Researcher: The target is a response regulator from Cytophagales.

Target sequence: MASDLSKKKILLAEDDGDDRQFFVDFLGDRTDIELLPSVTTGVEVIDYLSGISWPEALPNIIILDQNMPKMNGIETLRSIKSTTWFSRMEVVIYSTYVGRELIDEGRKLGAVLVKSKPVTKEGYNEMMDEILTVCGSISVG

Starting minibinder sequence: LPTIEELLARFRRGELDREELFRLAKLIDSAASEGAEPGTLERYLRYKAGAKRRIRELRAAQQ

A model of the two together, with the target as the first chain:
């Protein structure tokens, strides 16, 4: 098993402190991912990424809450995908409210998934399993 | 799956754990996005605030 050598690094951007805490609580037992310290706005995502000097230090997967202050999930996704160095990262949009317009815009801009926020530990783990599958991870094993 | 009203009844009796309180808060968010009637929405939002306060109390007690 090579999970430690191939762990996916996950960055969460989420402005609700309880949602950030439950994300860690629900997923923190997993051995196939590394949860990076979360950020709270799209501006903070861009600042974080801009401070990384080496491609290997970039997150593998970014999960964006759609509803963030200053710079929302779709705006952040657009910025990430318009920058050559960041465009290889896989981006997920998750939101309490997922309508057709969000799905269509997220896919158009290159999000790998647009999901409703889960409400249970099982739901969060199912979402993470789906994310890892879609991103072509072979670390599950 | 419990409904919002089933969870609210248990919330009023002090019976929800942290995960159930989180679920209640998220289900209220979904109901708000689906256009709950204004009076129902106002009541639900007060419960959400209470549930989130209780979540933080329970976390603090664990530390």
């Amino acid at each position: 098993m090579a999970s430690d050598l191939s762990k996916k690094k996950i960055l969460l951007a989420e402005d609700d402190g309880d949602d950030r805490q439950f994300f860690v609580d629900f997923l923190g037992d997993r051995t196939d991912i590394e949860l990076l310290p979360s950020v709270t706005t799209g501006v903070e995502v861009i600042d974080y990424l801009s401070g990384i000097s080496w491609p290997e230090a970039l997150p593998n997967i970014i999960i964006l809450d759609q509803n963030m202050p200053k710079m929302n999930g779709i705006e952040t996704l657009r910025s990430i995908k318009s920058t050559t160095w960041f465009s290889r990262m896989e981006v997920v949009i998750y939101s309490t409210y997922v309508g057709r317009e969000l799905i269509d815009e997220g896919r158009k801009l290159g999000a790998v998934l647009v999901k409703s926020k889960p409400v249970t530990k099982e739901g969060y783990n199912e979402m993470m399993d789906e994310i890892l599958t879609v991103c072509g991870s072979i670390s599950v094993g | 799956l419990p409904t919002i009203e089933e969870l609210l009844a248990r919330f009023r009796r002090g019976e929800l754990d942290r995960e159930e309180l989180f679920r209640l808060a998220k289900l209220i968010d979904s109901a708000a996005s689906e256009g709950a009637e204004p009076g129902t929405l106002e009541r639900y939002l007060r419960y959400k605030a209470g549930a989130k306060r209780r979540i933080r109390e329970l976390r603090a007690a664990q530390q």

Modeller: Every structure and binding outcome here is computed rather than measured.

Researcher: If the binder carries Glu19Met, does binding suffer?

Modeller: Yes, it is predicted to suffer. Glu19, on the binder's second helix, rests against target Phe26. Methionine could suit an aromatic neighbour, but the variant cannot be placed reliably, and the old contact does not explain the loss.

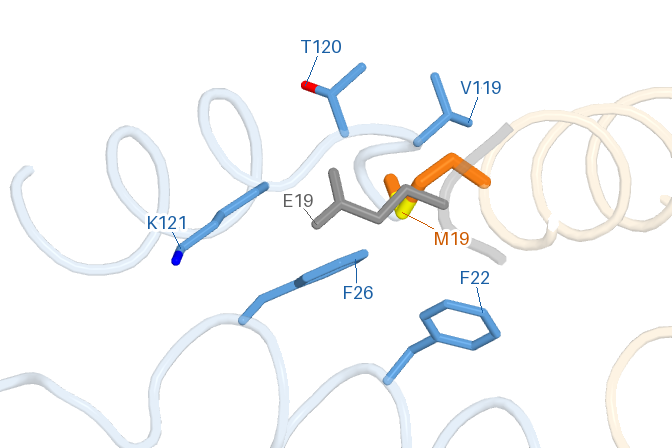
Glu19Met near target Phe22, Phe26 and Lys121, with the old side chain gray, the new one orange and target residues blue. These views use one predicted model apiece and draw its polar contacts as dashes; the text counts only contacts that most of the models share.

Researcher: Is the binder's Phe22Leu variant worse than the current lead?

Modeller: Yes, its predicted binding is far worse. Binder Phe22, also on helix 2, nestles among target Asp19, Phe22, Phe26, Val119 and Tyr124. Leucine probably fills this largely hydrophobic pocket less well, though its own contacts are uncertain.

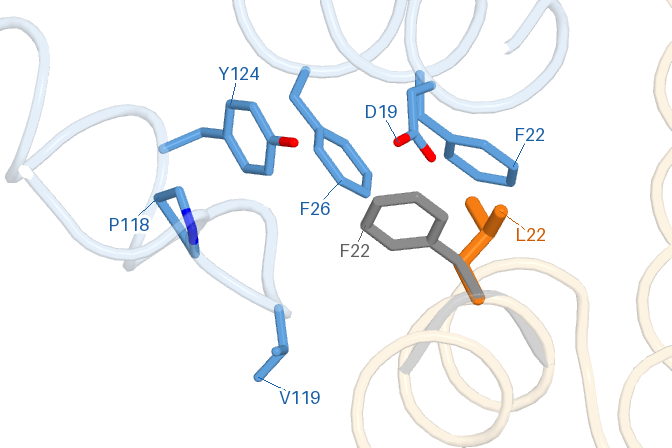
Phe22Leu overlaid on the earlier pose, among target Phe22, Phe26, Val119 and Tyr124.

Researcher: How would you characterise Phe22Ala at the same position?

Modeller: Severely impaired binding is predicted, with no dependable bound arrangement. A methyl group would leave most of the ring's space empty.

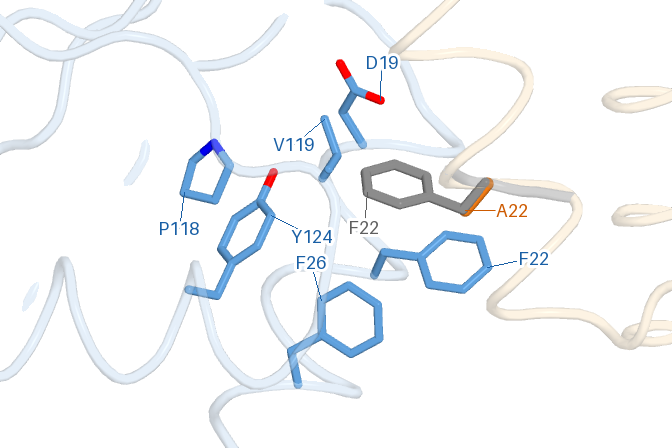
Phe22Ala overlaid on the earlier pose, among target Phe22, Phe26, Val119 and Tyr124.

Researcher: Does Asp29Tyr in the binder compromise binding?

Modeller: Yes, according to the prediction. Asp29 on helix 2 only grazes target Thr96. A bulky ring may be hard to accommodate there, but the modelled complex is too uncertain to tell.

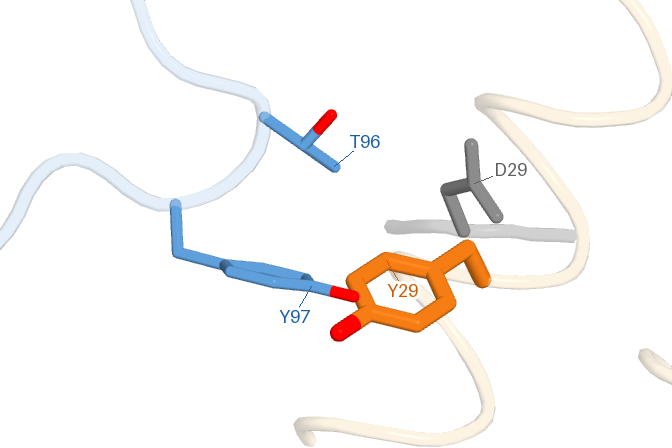
Asp29Tyr overlaid on the earlier pose, near target Thr96 and Tyr97.

Researcher: True or false: Lys26Gln costs the binder some binding.

Modeller: True, a large loss is predicted. Lys26 on helix 2 forms a salt bridge with target Asp19 and leans on Val119, close to the target's like-charged Lys117. Neutral glutamine gives no clear binding mode, suggesting that the bridge outweighs any repulsion.

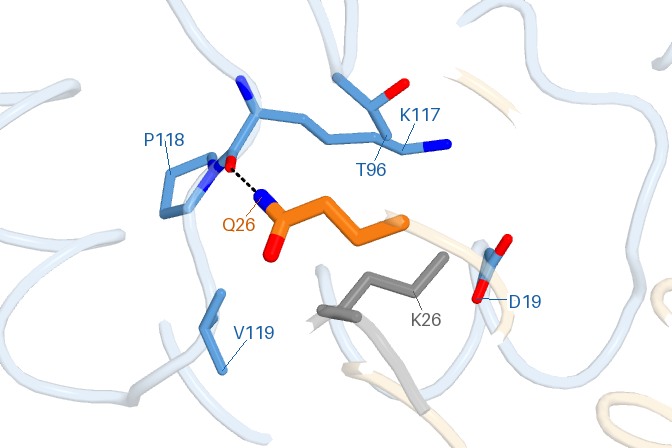
Lys26Gln beside target Asp19, Lys117 and Val119.

Researcher: Is binder Phe22Ile positive, negative or null for affinity?

Modeller: Strongly negative in the prediction, with the binder's placement unresolved. Isoleucine is hydrophobic, but its branched shape probably cannot reproduce a flat ring's fit against the target's aromatic residues.

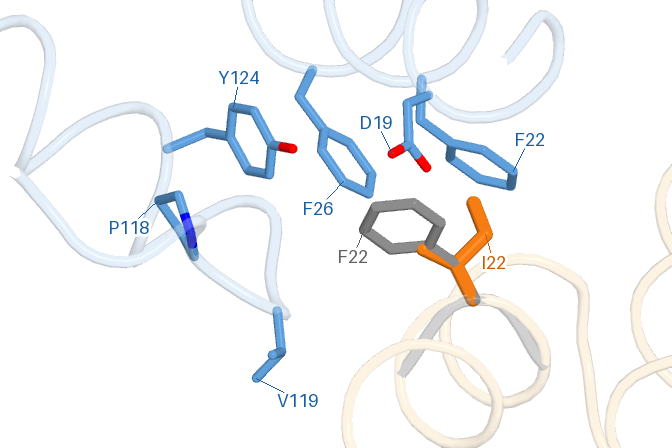
Phe22Ile overlaid on the earlier pose, among target Phe22, Phe26, Val119 and Tyr124.

Researcher: If the binder takes Asp29Ser, does binding suffer?

Modeller: Yes, predicted binding suffers badly, and no trustworthy complex emerges. Both a small and a large replacement fall short of aspartate, which its faint contact with target Thr96 does not explain.

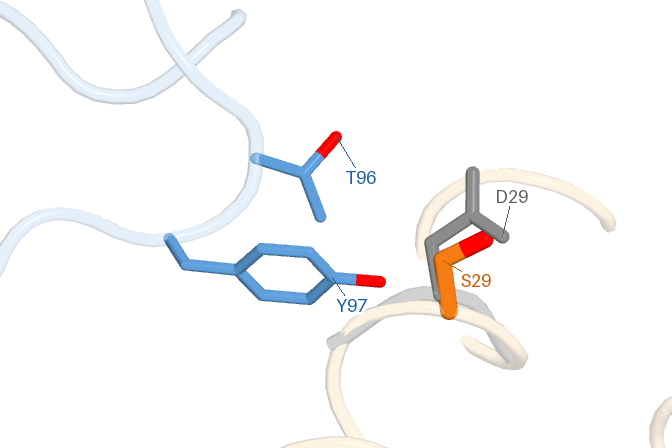
Asp29Ser overlaid on the earlier pose, near target Thr96 and Tyr97.

Researcher: Is the Ile55His design worse than the current lead?

Modeller: Yes, it is expected to bind less well. Ile55, on the binder's third helix, lies against target Phe22. Histidine's position is uncertain, but its polarity may suit that hydrophobic contact poorly.

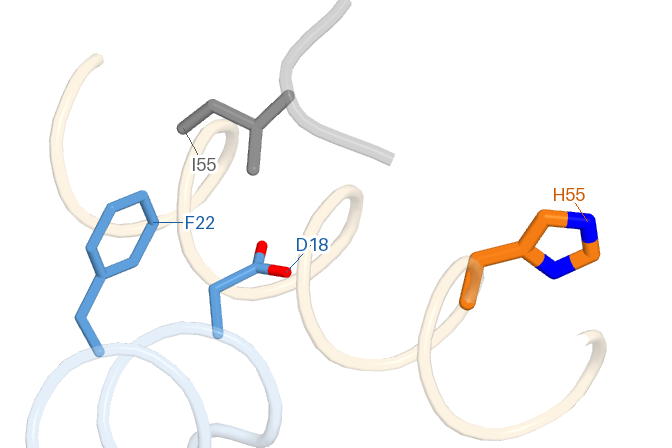
Ile55His overlaid on the earlier pose, near target Asp18 and Phe22.

Researcher: What is the outcome of Glu19Lys in the binder?

Modeller: Predicted binding is greatly impaired, and the contact with target Phe26 can no longer be established. Methionine and lysine both remove a negative charge, so that charge may matter, with reversal costing more than removal.

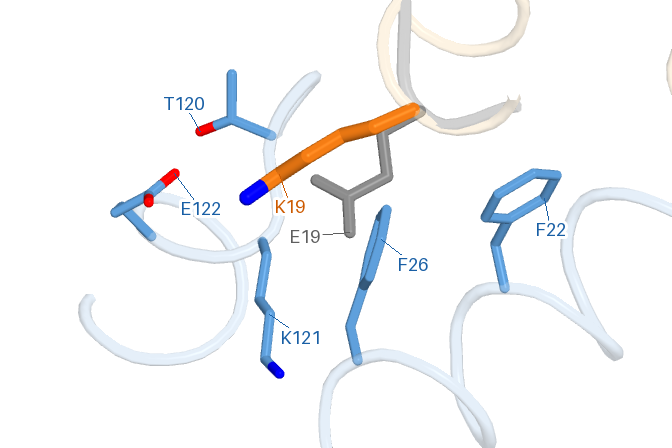
Glu19Lys overlaid on the earlier pose, near target Phe26, Lys121 and Glu122.

Researcher: Does binder Arg56Ala compromise binding?

Modeller: Yes, heavily in the model, which leaves the docking unsettled. Arg56 on helix 3 makes a salt bridge with target Asp18, and alanine has neither the charge nor the reach to replace it.

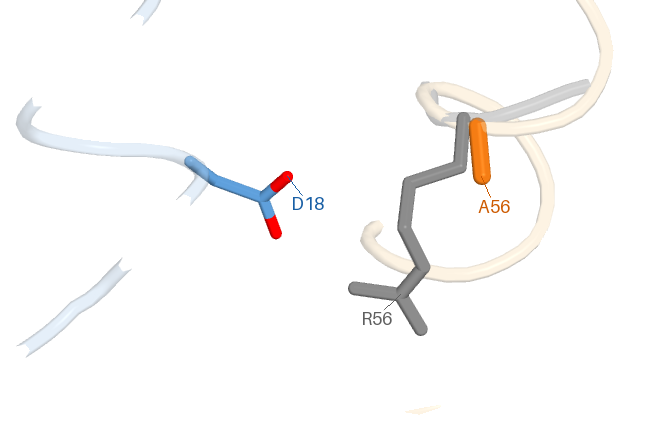
Arg56Ala overlaid on the earlier pose, beside target Asp18.

Researcher: True or false: the Lys52Arg design loses binding.

Modeller: True, the computed loss is large. Binder Lys52 on helix 3 forms salt bridges with target Asp16 and Asp18. Arginine keeps the charge yet yields no convincing complex, so its longer, broader shape may fit these carboxylates poorly.

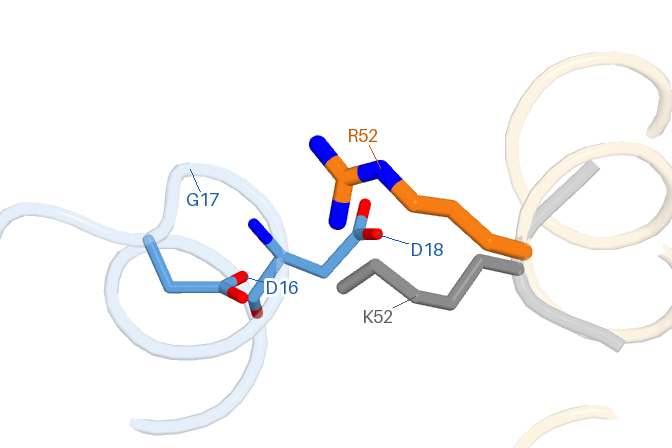
Lys52Arg overlaid on the earlier pose, beside target Asp16 and Asp18.

Researcher: How does binder Ile55Ser rate for affinity?

Modeller: It is predicted to be strongly negative, with no well-defined placement. Serine is polar, like histidine, and also small, so it probably offers target Phe22 little of the surface that isoleucine provides.

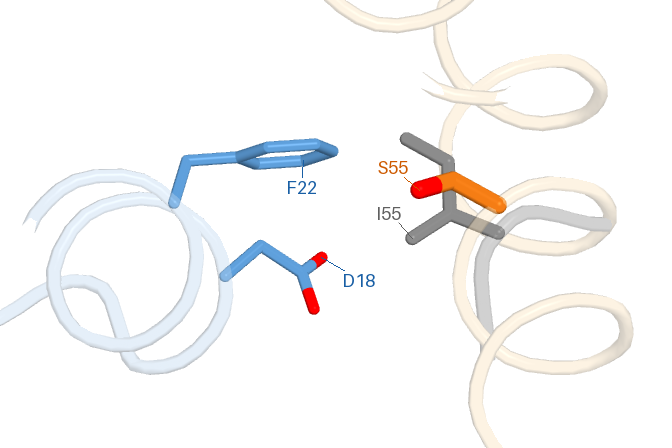
Ile55Ser near target Asp18 and Phe22.

Researcher: With Arg59Ser in the binder, does binding suffer?

Modeller: Yes, a steep drop is predicted. Arg59 on helix 3 lies along target Gln21 and forms a salt bridge with Asp25. The new contacts are unclear, but short, neutral serine is unlikely to do either job.

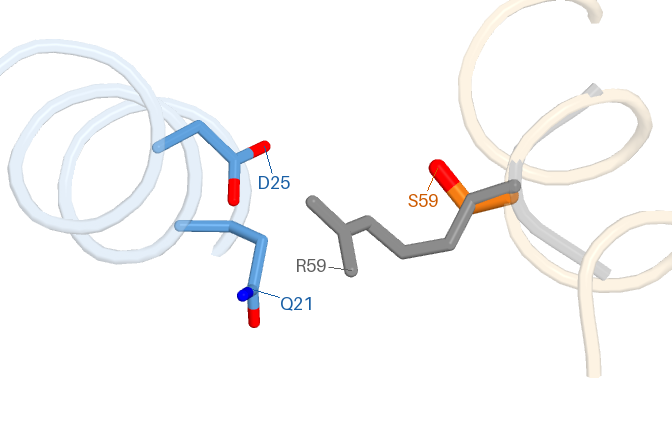
Arg59Ser overlaid on the earlier pose, beside target Gln21 and Asp25.

Researcher: Is the Lys52Asn design worse than the current lead?

Modeller: Yes, far worse as modelled, and its docking is doubtful. Asparagine cannot form salt bridges with target Asp16 and Asp18. Together with the arginine result, this suggests that both lysine's charge and its shape matter.

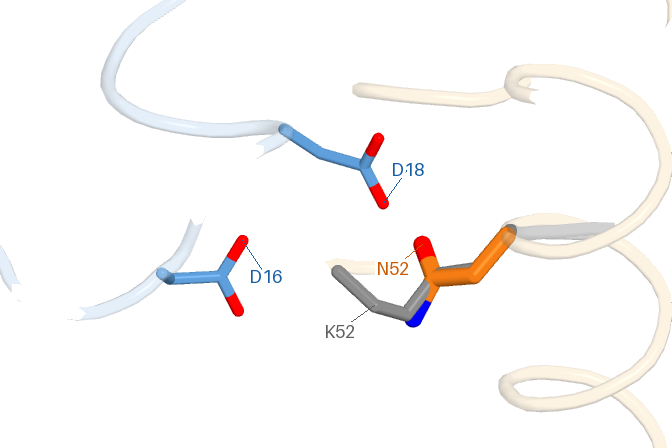
Lys52Asn overlaid on the earlier pose, beside target Asp16 and Asp18.

Researcher: How would you characterise Ser30Arg in the binder?

Modeller: Greatly improved binding is predicted. Ser30 on helix 2 merely brushes target Thr96, whereas arginine donates a hydrogen bond to the backbone of target Lys117. Its length probably lets it anchor a loop that serine cannot grip. This design replaces the starting sequence as the current lead.

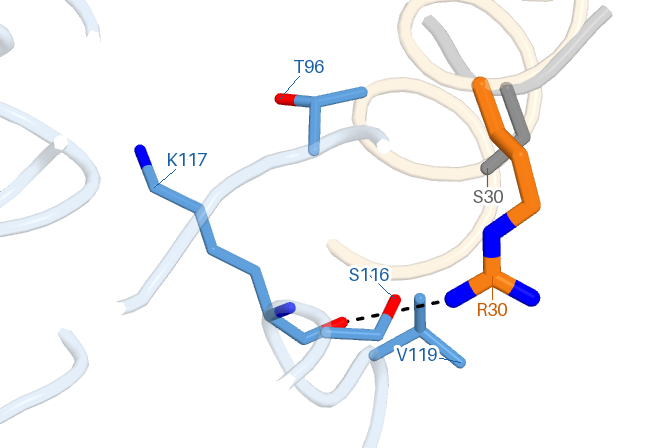
Ser30Arg near target Thr96, Ser116, Lys117 and Val119.

Researcher: Does adding Ser33Ala to that lead compromise binding?

Modeller: No, predicted binding is about the same. Either side chain on helix 2 only skims target Thr96 and Tyr97, so the hydroxyl seems to contribute little. The current lead keeps Ser33.

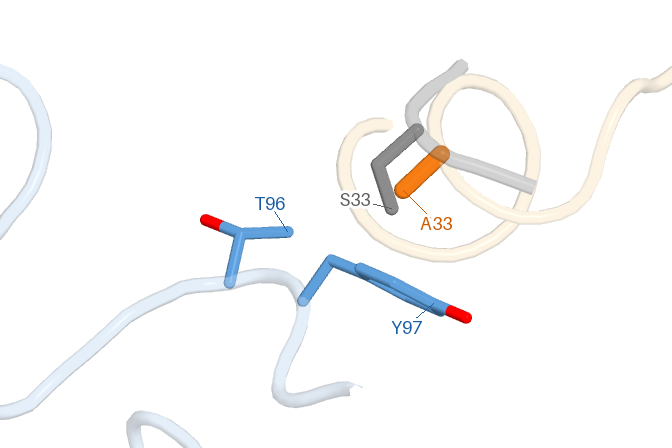
Ser33Ala near target Thr96 and Tyr97.

Researcher: True or false: with Arg30 present, Phe22Leu costs the binder some binding.

Modeller: True, the predicted loss is again large and the bound arrangement uncertain. The added hydrogen bond apparently cannot make up for taking the ring out of the target's aromatic pocket.

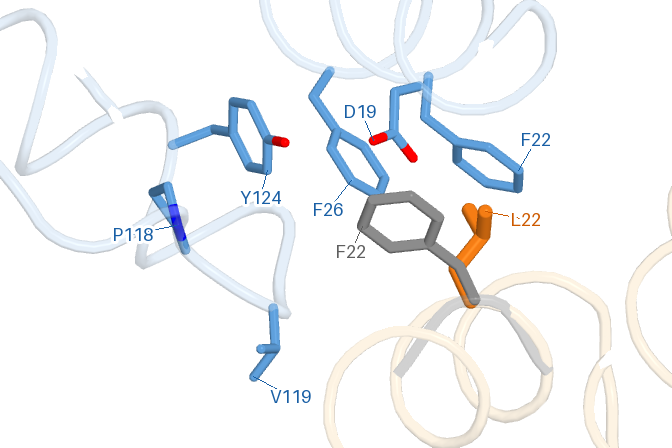
Phe22Leu overlaid on the earlier pose, among target Phe22, Phe26, Val119 and Tyr124.

Researcher: Is binder Arg59Leu positive, negative or null for affinity?

Modeller: Strongly negative by prediction, without a reliable placement. In the current lead, Arg59 rests on target Gln21 but shows no bridge to Asp25, so a lost bridge is not a sure explanation. Since serine also fares badly, this polar patch probably prefers a long, positive side chain.

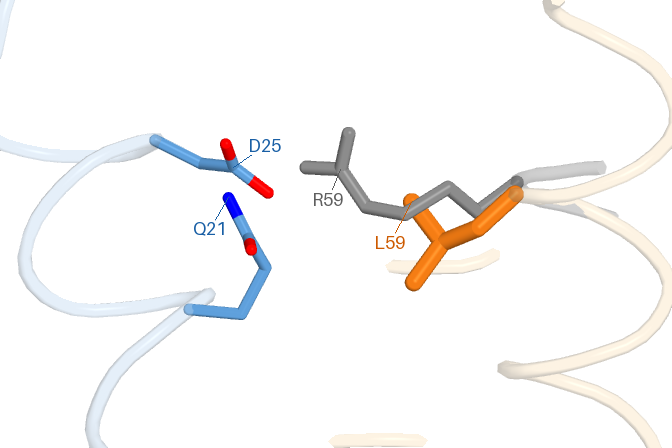
Arg59Leu overlaid on the earlier pose, beside target Gln21 and Asp25.

Researcher: If the current lead takes Arg23Met, does binding suffer?

Modeller: No, it is predicted to improve. Arg23 on helix 2 contacts target Val119 and Thr120, while methionine keeps only Val119, a nonpolar partner it plausibly suits better. Binder Leu1 now also meets Val119, and binder Lys26 no longer sits close to the positive charge of target Lys117. Any of these shifts may help. This design becomes the current lead.

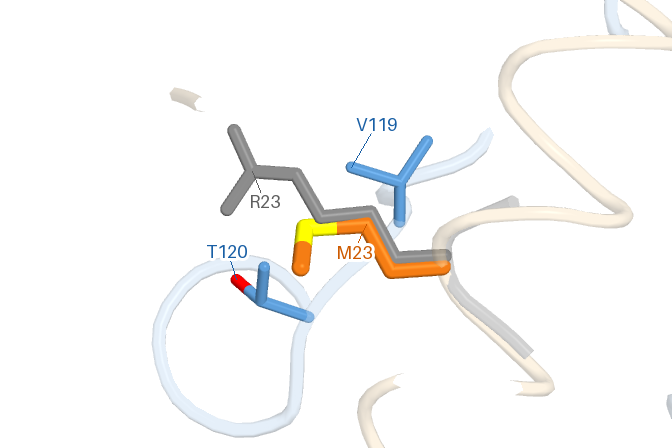
Arg23Met beside target Val119 and Thr120.

Researcher: Which design ranks highest overall?

Modeller: Arg23Met+Ser30Arg, which has a confidently modelled interface and is predicted to bind far better than the start.

Its sequence: LPTIEELLARFRRGELDREELFMLAKLIDRAASEGAEPGTLERYLRYKAGAKRRIRELRAAQQ

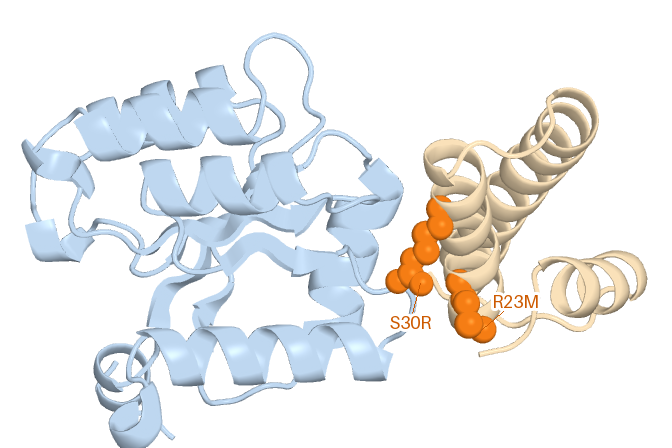
The whole complex, with the target pale blue, the binder pale orange and the Arg23Met+Ser30Arg side chains as orange spheres.

Researcher: What does this target want from a binder?

Modeller: The predictions favor a hydrophobic centre with charged partners around it. Binder Phe22 supplies an aromatic ring for the pocket formed by target Phe22, Phe26, Val119 and Tyr124. Binder Ile55 adds nonpolar surface against target Phe22, as binder Met23 does against target Val119.

Around that centre, they favor positive side chains facing the target's aspartates: binder Lys26 for Asp19, Lys52 for Asp16 and Asp18, Arg56 for Asp18, and Arg59 for Asp25. Binder Arg18 also pairs with Asp25, though no replacement tests it. At binder position 30, they favor arginine, a long hydrogen-bond donor that reaches the backbone of target Lys117.

They weigh against aliphatic replacements for binder Phe22, polar ones for Ile55, and neutral ones for Lys26, Lys52, Arg56 or Arg59. Even arginine is a poor substitute for Lys52. Binder Glu19 and Asp29 are best kept, although their contacts do not show why, while position 33 accepts serine or alanine about equally.